Q: The target is antibiotic biosynthesis monooxygenase from Gammaproteobacteria.

Target sequence: MSQILKNLPVGSYAVIFPSISSGVDEEGHEKMLAELYGRVQEIEGFLGLESAPGSPFKLAVAYFDSLESINTWRQNSKHIAAKEKARSTWLEDWQIRICRIEDIYGK

Starting nanobody, numbered sequentially along the chain: QVQLQESGGGLEQPGGSLRLSCATSGVKVRIYFMGWYRQAPGKQRELVATFWESGIIVYADFVEGRFTISRDNAKNTVYLQMNGLRPEDTAVYYCHANLSVGDTEFLVNYWGQGTQVTVSS

Predicted starting complex, target first:
């Protein structure tokens, strides 16, 4: 089963990234995703990531403590290169949805 | 309990070499990825090198071919061979891993306590 992050604070932000893979250059896509995952660990305010594996549909959710930390991530140079390649090569369709968490409960 | 233990830091001259080790303690660990980050005083933590279960290796651009990450699967240990050291490489180096323990499918992130690397100017 999937990994569930613990200790997310109420008021943190979820960046939701549904995507549909094109099937083209999956090796290159995996390498870029590995770099992005390693790079996001550098961001002060990054709280963690949850994802559901799948093909062609994939879903990832990255969590941040603020819109400022999301903006810092957006501005990193490697992020821009990945977005351009994804739109033309790796992804057939995608969206990003930025949400603030109003309540958390469960076990 | 899982712990990451770094070793191999120290003081070196410019152009010198160091080999960092990161050993994972614990029974039946499966490592999804493992690698090195560094942080100099007053600066943000930055990626140095990561090694992935799939065989993918990622290096930061500043490495410029000077460092090599490798692993010993039998010992659950990851190494960073650092050659051509520069004063700019002075930092605390942290081991980071995403791994599971036992027969669970839950992956957890771990950070070591760090090992100091100092390169004299």
């Amino acid at each position: 089963m999937s990994q569930i992050l613990k200790n997310l604070p109420v008021g943190s932000y979820a960046v939701i990234f549904p995507s549909i893979s094109s099937g083209v250059d999956e090796e290159g896509h995996e390498k870029m995703l590995a770099e992005l995952y390693g790079r996001v660990q550098e961001i002060e305010g990054f709280l963690g990531l949850e994802s559901a594996p799948g093909s062609p549909f994939k879903l990832a959710v990255a969590y941040f403590d603020s819109l400022e930390s999301i903006n810092t991530w957006r501005q990193n140079s490697k992020h821009i290169a990945a977005k351009e390649k994804a739109r033309s090569t790796w992804l057939e369709d995608w969206q990003i949805r930025i949400c603030r968490i109003e309540d958390i409960y469960g076990k | 309990q899982v712990q990451l233990q770094e070793s191999g830091g120290g003081l070196e001259q410019p152009g010198g070499s160091l080999r960092l080790s990161c050993a994972t303690s614990g029974v039946k660990v499966r490592i999804y990825f493992m690698g090195w980050y560094r942080q100099a005083p007053g600066k943000q933590r930055e990626l140095v090198a990561t090694f992935w279960e799939s065989g993918i290796i990622v290096y930061a651009d500043f490495v410029e071919g000077r460092f090599t990450i490798s692993r010993d699967n039998a010992k659950n240990t990851v190494y960073l061979q650092m050659n051509g050291l520069r004063p700019e490489d002075t930092a605390v180096y942290y081991c980071h891993a995403n791994l599971s323990v036992g027969d669970t499918e839950f992956l957890v992130n771990y950070w070591g306590q760090g090992t100091q690397v100092t390169v004299s100017s």

A: All structures and effects here are computed predictions of the interface, not measurements.

Q: What does W52T+I56D+V108L do, across CDR2 and CDR3?

A: It is predicted to diminish binding. Originally, W52 rests against target A34 and Y37, I56 against target E30 and K31, and V108 grazes target Q3. The variant has no reliable placement. Losing hydrophobic bulk over the target helix may matter, but no substitution is isolated.

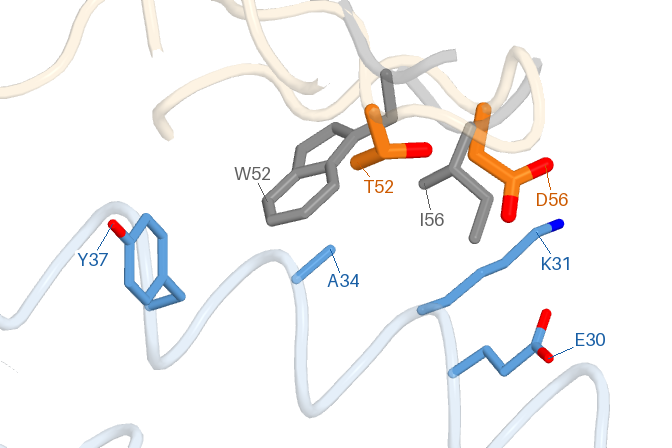
W52T+I56D overlaid on the earlier pose near target E30, K31, A34 and Y37, with old side chains gray, new ones orange and target residues blue. The close-ups each come from a single predicted structure, whose polar contacts are dashed; the text goes by what most predictions agree on, which may be fewer bonds.

Q: And W52E+V58N+N109M, in the same loops?

A: This too is predicted to diminish binding. W52's helix contacts, V58's packing on target E35 and N109's light touch on target Y37 give way to an uncertain pose. Both variants remove the tryptophan, which suggests it is useful without proving it.

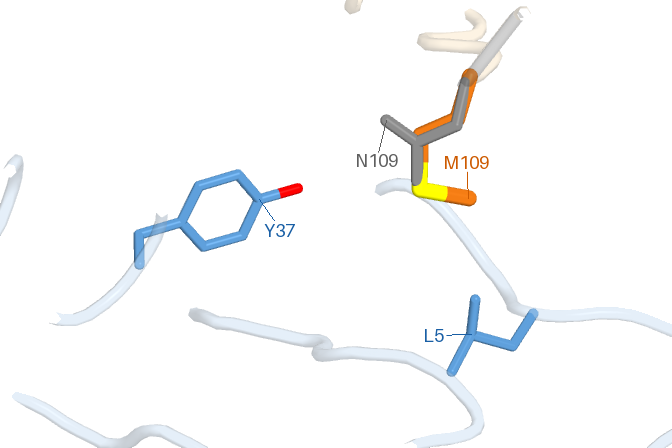
N109M overlaid on the earlier pose near target L5 and Y37.

Q: What about L107F in CDR3?

A: Binding is expected to diminish. L107 only brushes target Q3, yet with phenylalanine the nanobody finds no dependable pose. That faint contact does not explain the result.

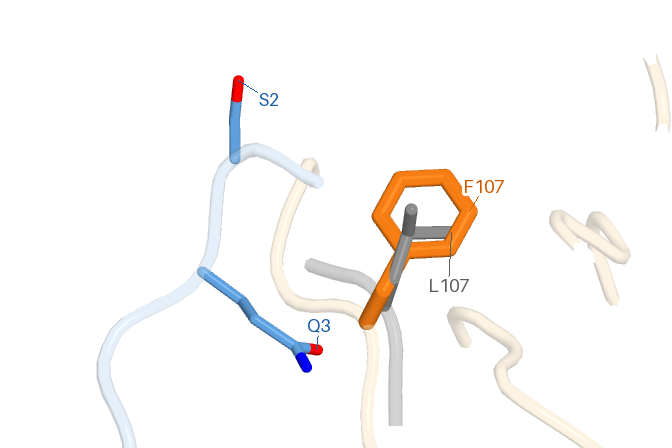
L107F near target S2 and Q3.

Q: How does N98H, also in CDR3, fare?

A: It is predicted to boost binding greatly and becomes the current lead. N98 has no stable partner, whereas H98 packs against target strand residues L49 and E50 and hydrogen-bonds to S51. Its ring offers both a flat face and polar nitrogens, which plausibly anchors the loop.

The nanobody also repositions. Its Y32 meets target Y37, V101 meets target Q3, and Q44 bonds to the backbone of target E42. Binder Y37 and V58 lose their packing on target G38 and E35, respectively.

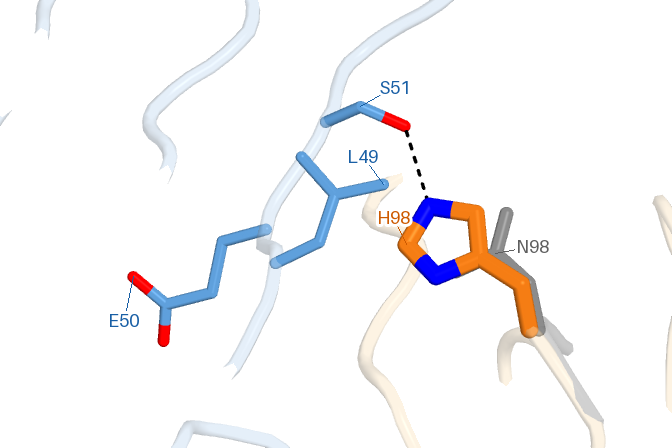
N98H with target L49, E50 and S51, the old binder overlaid on the new pose.

Q: What does L107Q do on that background?

A: The prediction is sharply diminished binding. L107 now shares a backbone hydrogen bond with target S51 and packs on P53. Glutamine keeps that bond and adds another to S51, but leaves the proline. Binder Y32, Q44 and H98 also lose contacts. Nonpolar packing here seems worth more than an extra hydrogen bond.

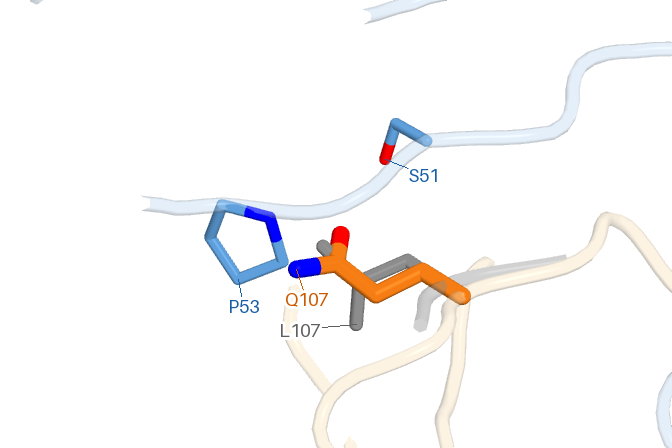
L107Q with target S51 and P53.

Q: And E105Y, nearby in CDR3?

A: Predicted binding is essentially unchanged, so the current lead stays. Both side chains merely skim target S51, A52 and P53, probably too lightly for their chemistry to count.

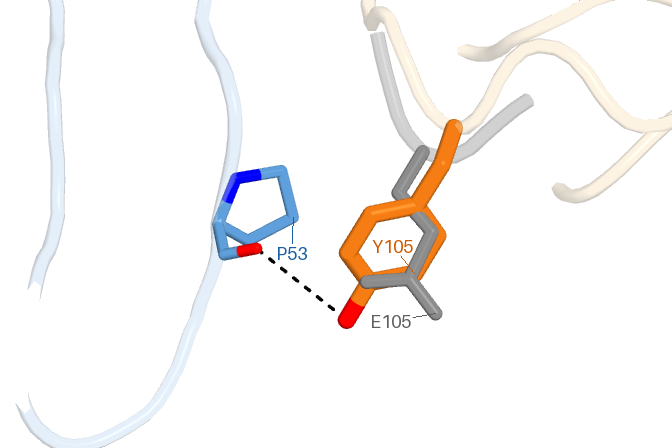
E105Y near target P53.

Q: What about F33V+S54Q+L107V, one in each CDR?

A: Together they are predicted to diminish binding severely. In the current lead, F33 lies against target Y37, S54 grazes target E30, and L107 engages target S51 and P53. The variant cannot be placed with confidence. Shortening two hydrophobic side chains is a possible cause.

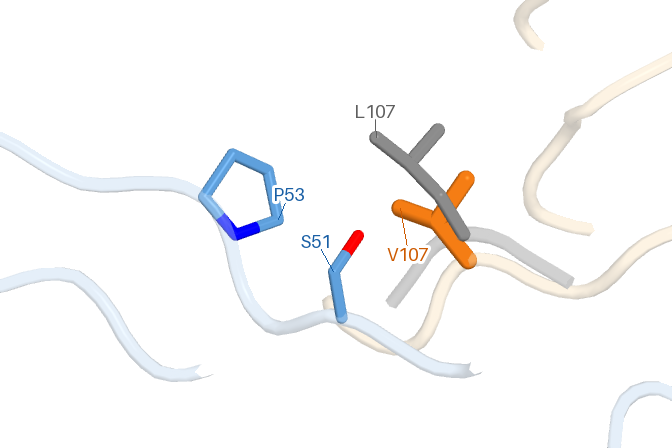
L107V with target S51 and P53.

Q: What happens with Y110K, at the end of CDR3?

A: Modelled binding diminishes steeply. Y110 packs on target M1 and hydrogen-bonds to the backbone of S2, while lysine holds nothing steadily. The pose moves, bringing new helix contacts but pulling binder H98 off target L49 and E50, and binder Y32 off target Y37.

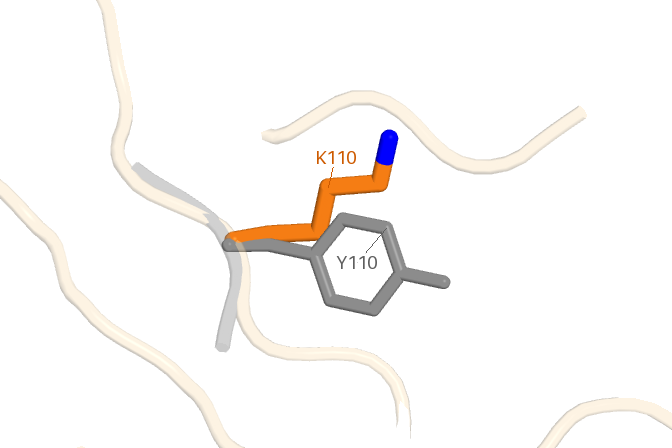
Y110K, the old binder overlaid on the new pose, with no target residue close enough to draw.

Q: And F106L in CDR3?

A: This is predicted to boost binding, and it joins N98H in the current lead. Phenylalanine packs on target I4 and E50; leucine keeps only I4 in this model. The contacts do not explain the gain, though a smaller hydrophobic group may fit more comfortably.

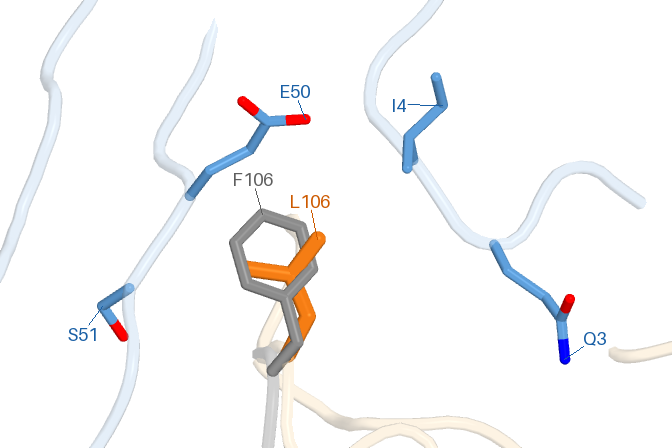
F106L among target Q3, I4, E50 and S51.

Q: How about Y110D?

A: It is expected to diminish binding markedly. The tyrosine's bond to the target S2 backbone disappears, and aspartate finds no lasting partner. The pose shifts, and binder Y32 and H98 again lose packing. Since either charge gives this result, the tyrosine's ring and hydroxyl probably help hold the orientation.

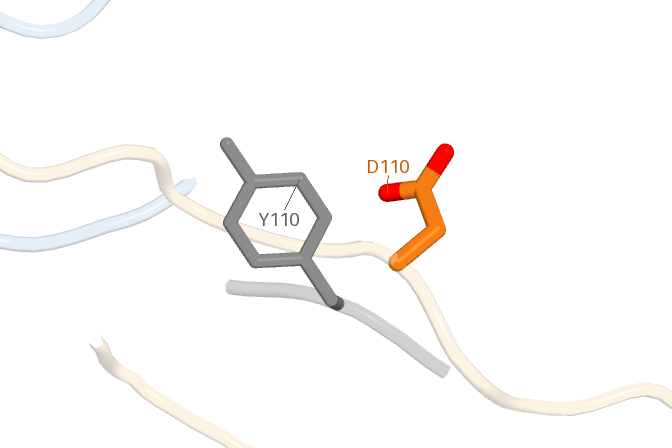
Y110D, the old binder overlaid on the new pose, with no target residue close enough to draw.

Q: What does I56L do in CDR2?

A: It leaves predicted binding about level and is not kept. Isoleucine lies against target E30 and K31, leucine only against K31, while binder S54 gains a hydrogen bond to E30. The two changes may offset each other.

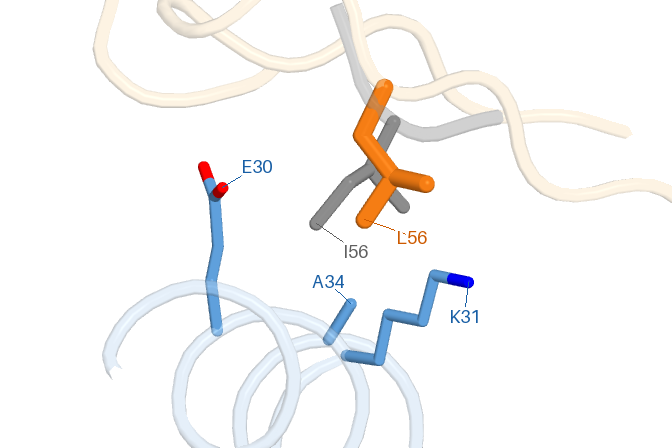
I56L with target E30, K31 and A34.

Q: And T104S+L107M+N109D, all in CDR3?

A: The trio is predicted to boost binding, and all three enter the current lead. S104 grazes target Q3 as threonine does, and M107 preserves leucine's contacts with target S51 and P53. Like asparagine, D109 hydrogen-bonds to target Q41, packs on G48 and L49, and pairs backbones with L49. It adds a side-chain bond to the L49 backbone. A short carboxylate suits that role, but the credit belongs to the group.

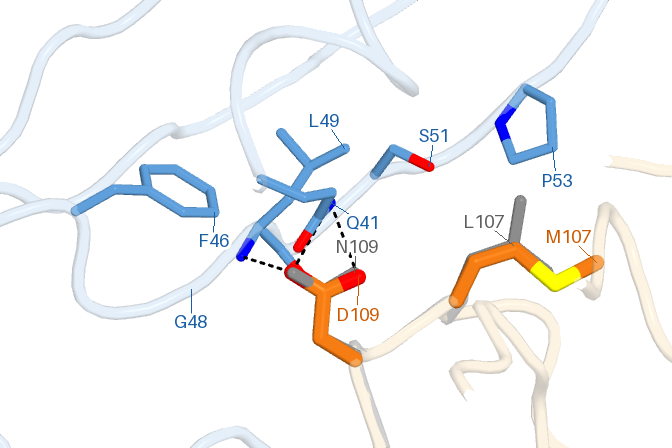
N109D+L107M with target Q41, G48, L49, S51 and P53.

Q: What about D109F?

A: Predicted binding is heavily diminished. Phenylalanine packs on target Y37, Q41 and L49, but all of aspartate's hydrogen bonds vanish. The nanobody shifts, and its framework Y37 leaves target G38 and Q41. Hydrophobic bulk apparently cannot replace the polar network.

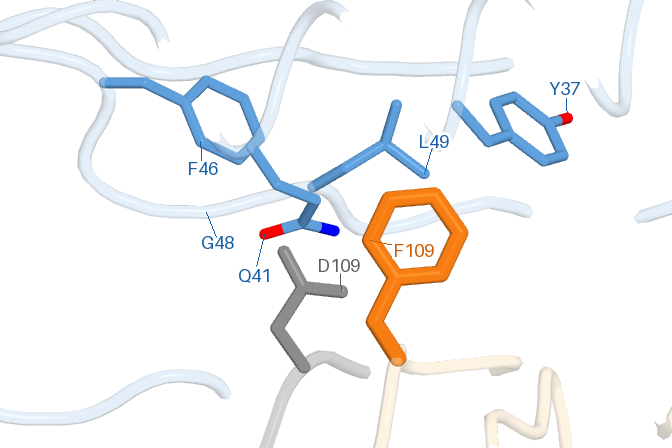
D109F with target Y37, Q41, G48 and L49.

Q: And D109E?

A: Binding is again predicted to diminish greatly. Glutamate keeps the charge but none of the steady contacts with target Q41, G48 or L49. Binder L47 also loses packing on target E42, and H98 on target E50. One extra carbon seems to spoil the geometry.

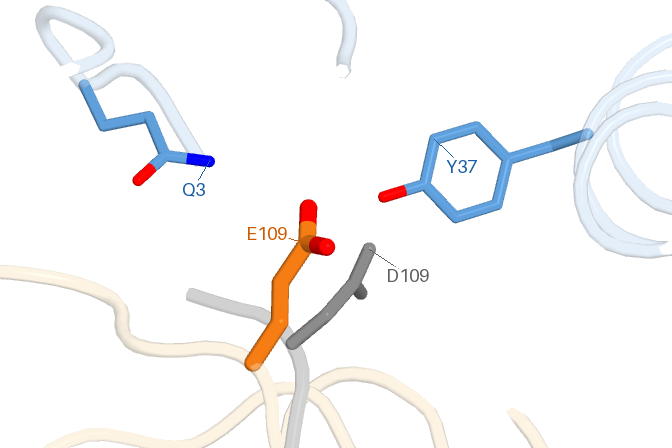
D109E near target Q3 and Y37, the old binder overlaid on the new pose.

Q: How does L106Q fare?

A: It diminishes predicted binding. In the current lead, L106 packs on both target I4 and E50. Glutamine trades these for a hydrogen bond to the target Q3 backbone, apparently a poor exchange.

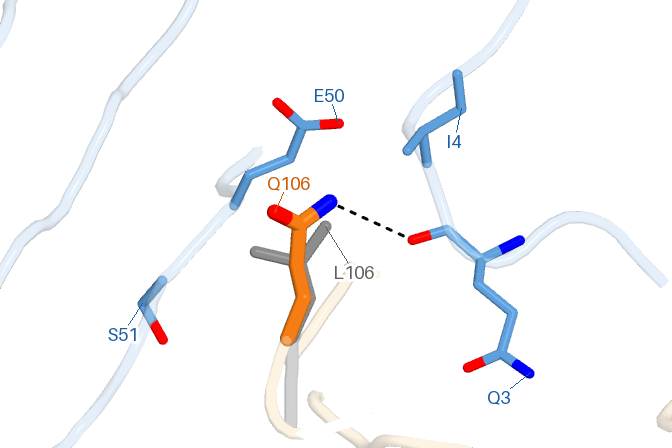
L106Q among target Q3, I4, E50 and S51.

Q: And L106R?

A: Arginine is predicted to diminish binding substantially. It gives up the same packing and only brushes target Q3 and S51, with no salt bridge to nearby E50. This site appears to prefer a nonpolar side chain.

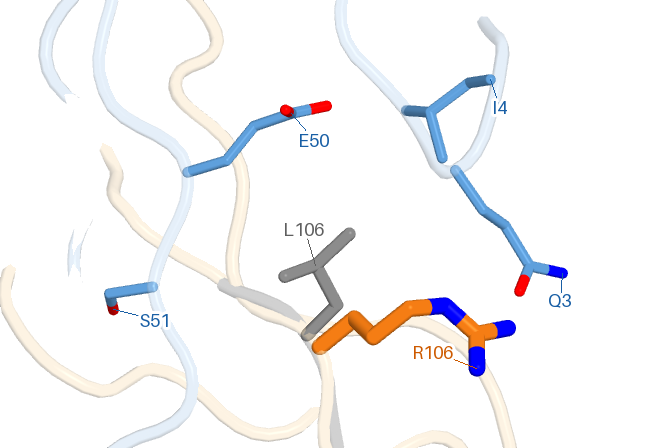
L106R among target Q3, I4, E50 and S51.

Q: What does I56N+H96N+D109S do, across CDR2 and CDR3?

A: Expected binding diminishes drastically. N56 swaps packing on target E30 and K31 for packing on E27 and a bond to E30. N96 loses histidine's packing and hydrogen bond with target Q41, and S109 keeps just a trace of contact with target L49. As the pose shifts, binder Y37 also leaves target Q41. Losing that hub may be central, though the substitutions cannot be separated.

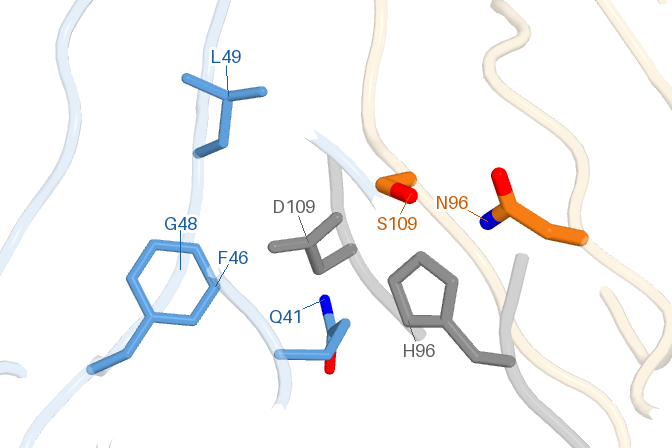
D109S+H96N with target Q41, F46, G48 and L49.

Q: What about S104W?

A: It is predicted to diminish binding. Tryptophan packs on target Q3, which serine hardly reaches, so the contacts do not account for the loss. The large ring may constrain the loop.

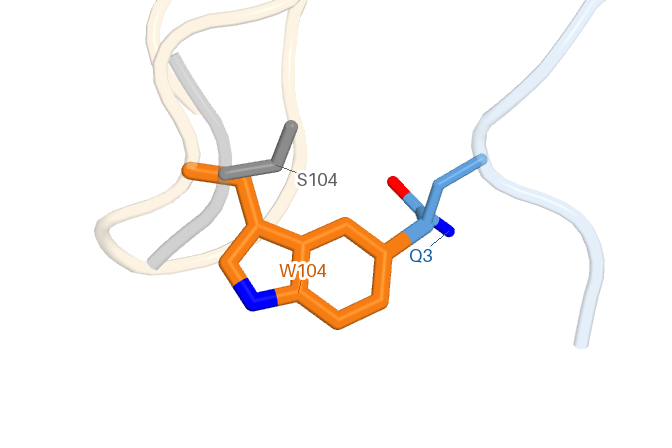
S104W beside target Q3.

Q: And S104E+L106A+D109R?

A: This set is predicted to diminish binding strongly. E104 loses the faint touch on target Q3, and A106 gives up target I4 and E50, only grazing Q3. R109 still bonds to target Q41 but abandons G48 and L49 for F46 and the L47 backbone. The pose moves, costing contacts from binder Y32 and R45. No single substitution can be blamed.

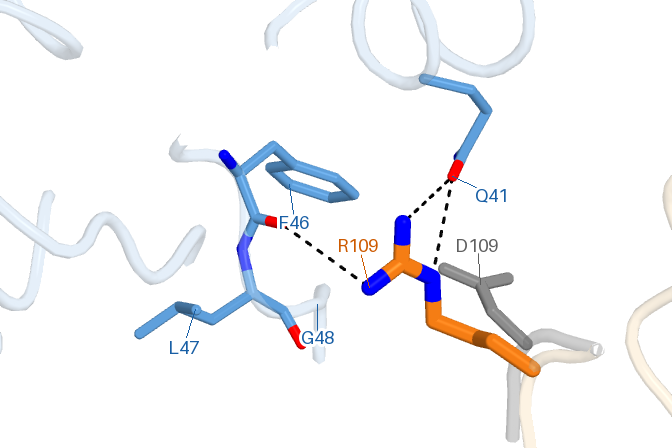
D109R with target Q41, F46, L47 and G48, the old binder overlaid on the new pose.

Q: Which design is best overall?

A: The current lead, N98H+T104S+F106L+L107M+N109D, is predicted to boost binding greatly over the start, with a confidently modelled interface.

Final sequence: QVQLQESGGGLEQPGGSLRLSCATSGVKVRIYFMGWYRQAPGKQRELVATFWESGIIVYADFVEGRFTISRDNAKNTVYLQMNGLRPEDTAVYYCHAHLSVGDSELMVDYWGQGTQVTVSS

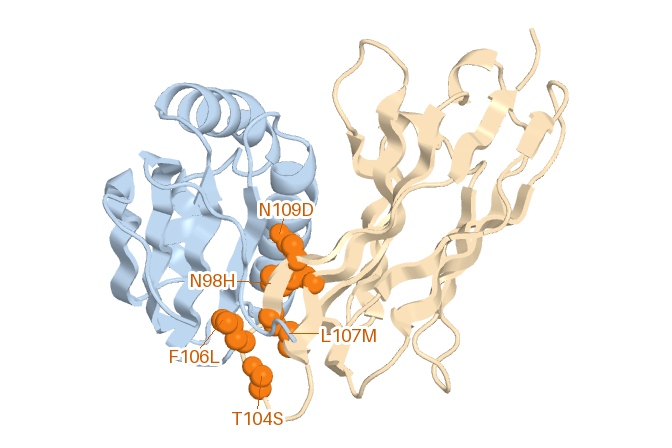
The final complex, target pale blue and binder pale orange, with side chains that differ from the start as orange spheres.

Q: What does this target want from a binder?

A: The predictions favor a CDR3 laid along the target's G48–A52 strand. On the binder, that means histidine at 98 for target L49–S51, and a short hydrogen-bonding residue at 109, aspartate or asparagine, bridging target Q41 and L49. They favor leucine at 106 against target I4, leucine or methionine at 107 against target P53, and tyrosine at 110 reaching target S2.

Around this core, binder Y32, F33 and W52 cover target Y37, isoleucine or leucine at 56 meets target K31, and H96 joins framework Y37, R45 and W111 around target Q41. Binder position 105 appears tolerant.

The predictions argue against polar replacements at 106 or 107, bulk at 104, longer or aromatic side chains at 109, and charged replacements at 110, even when these add a new contact.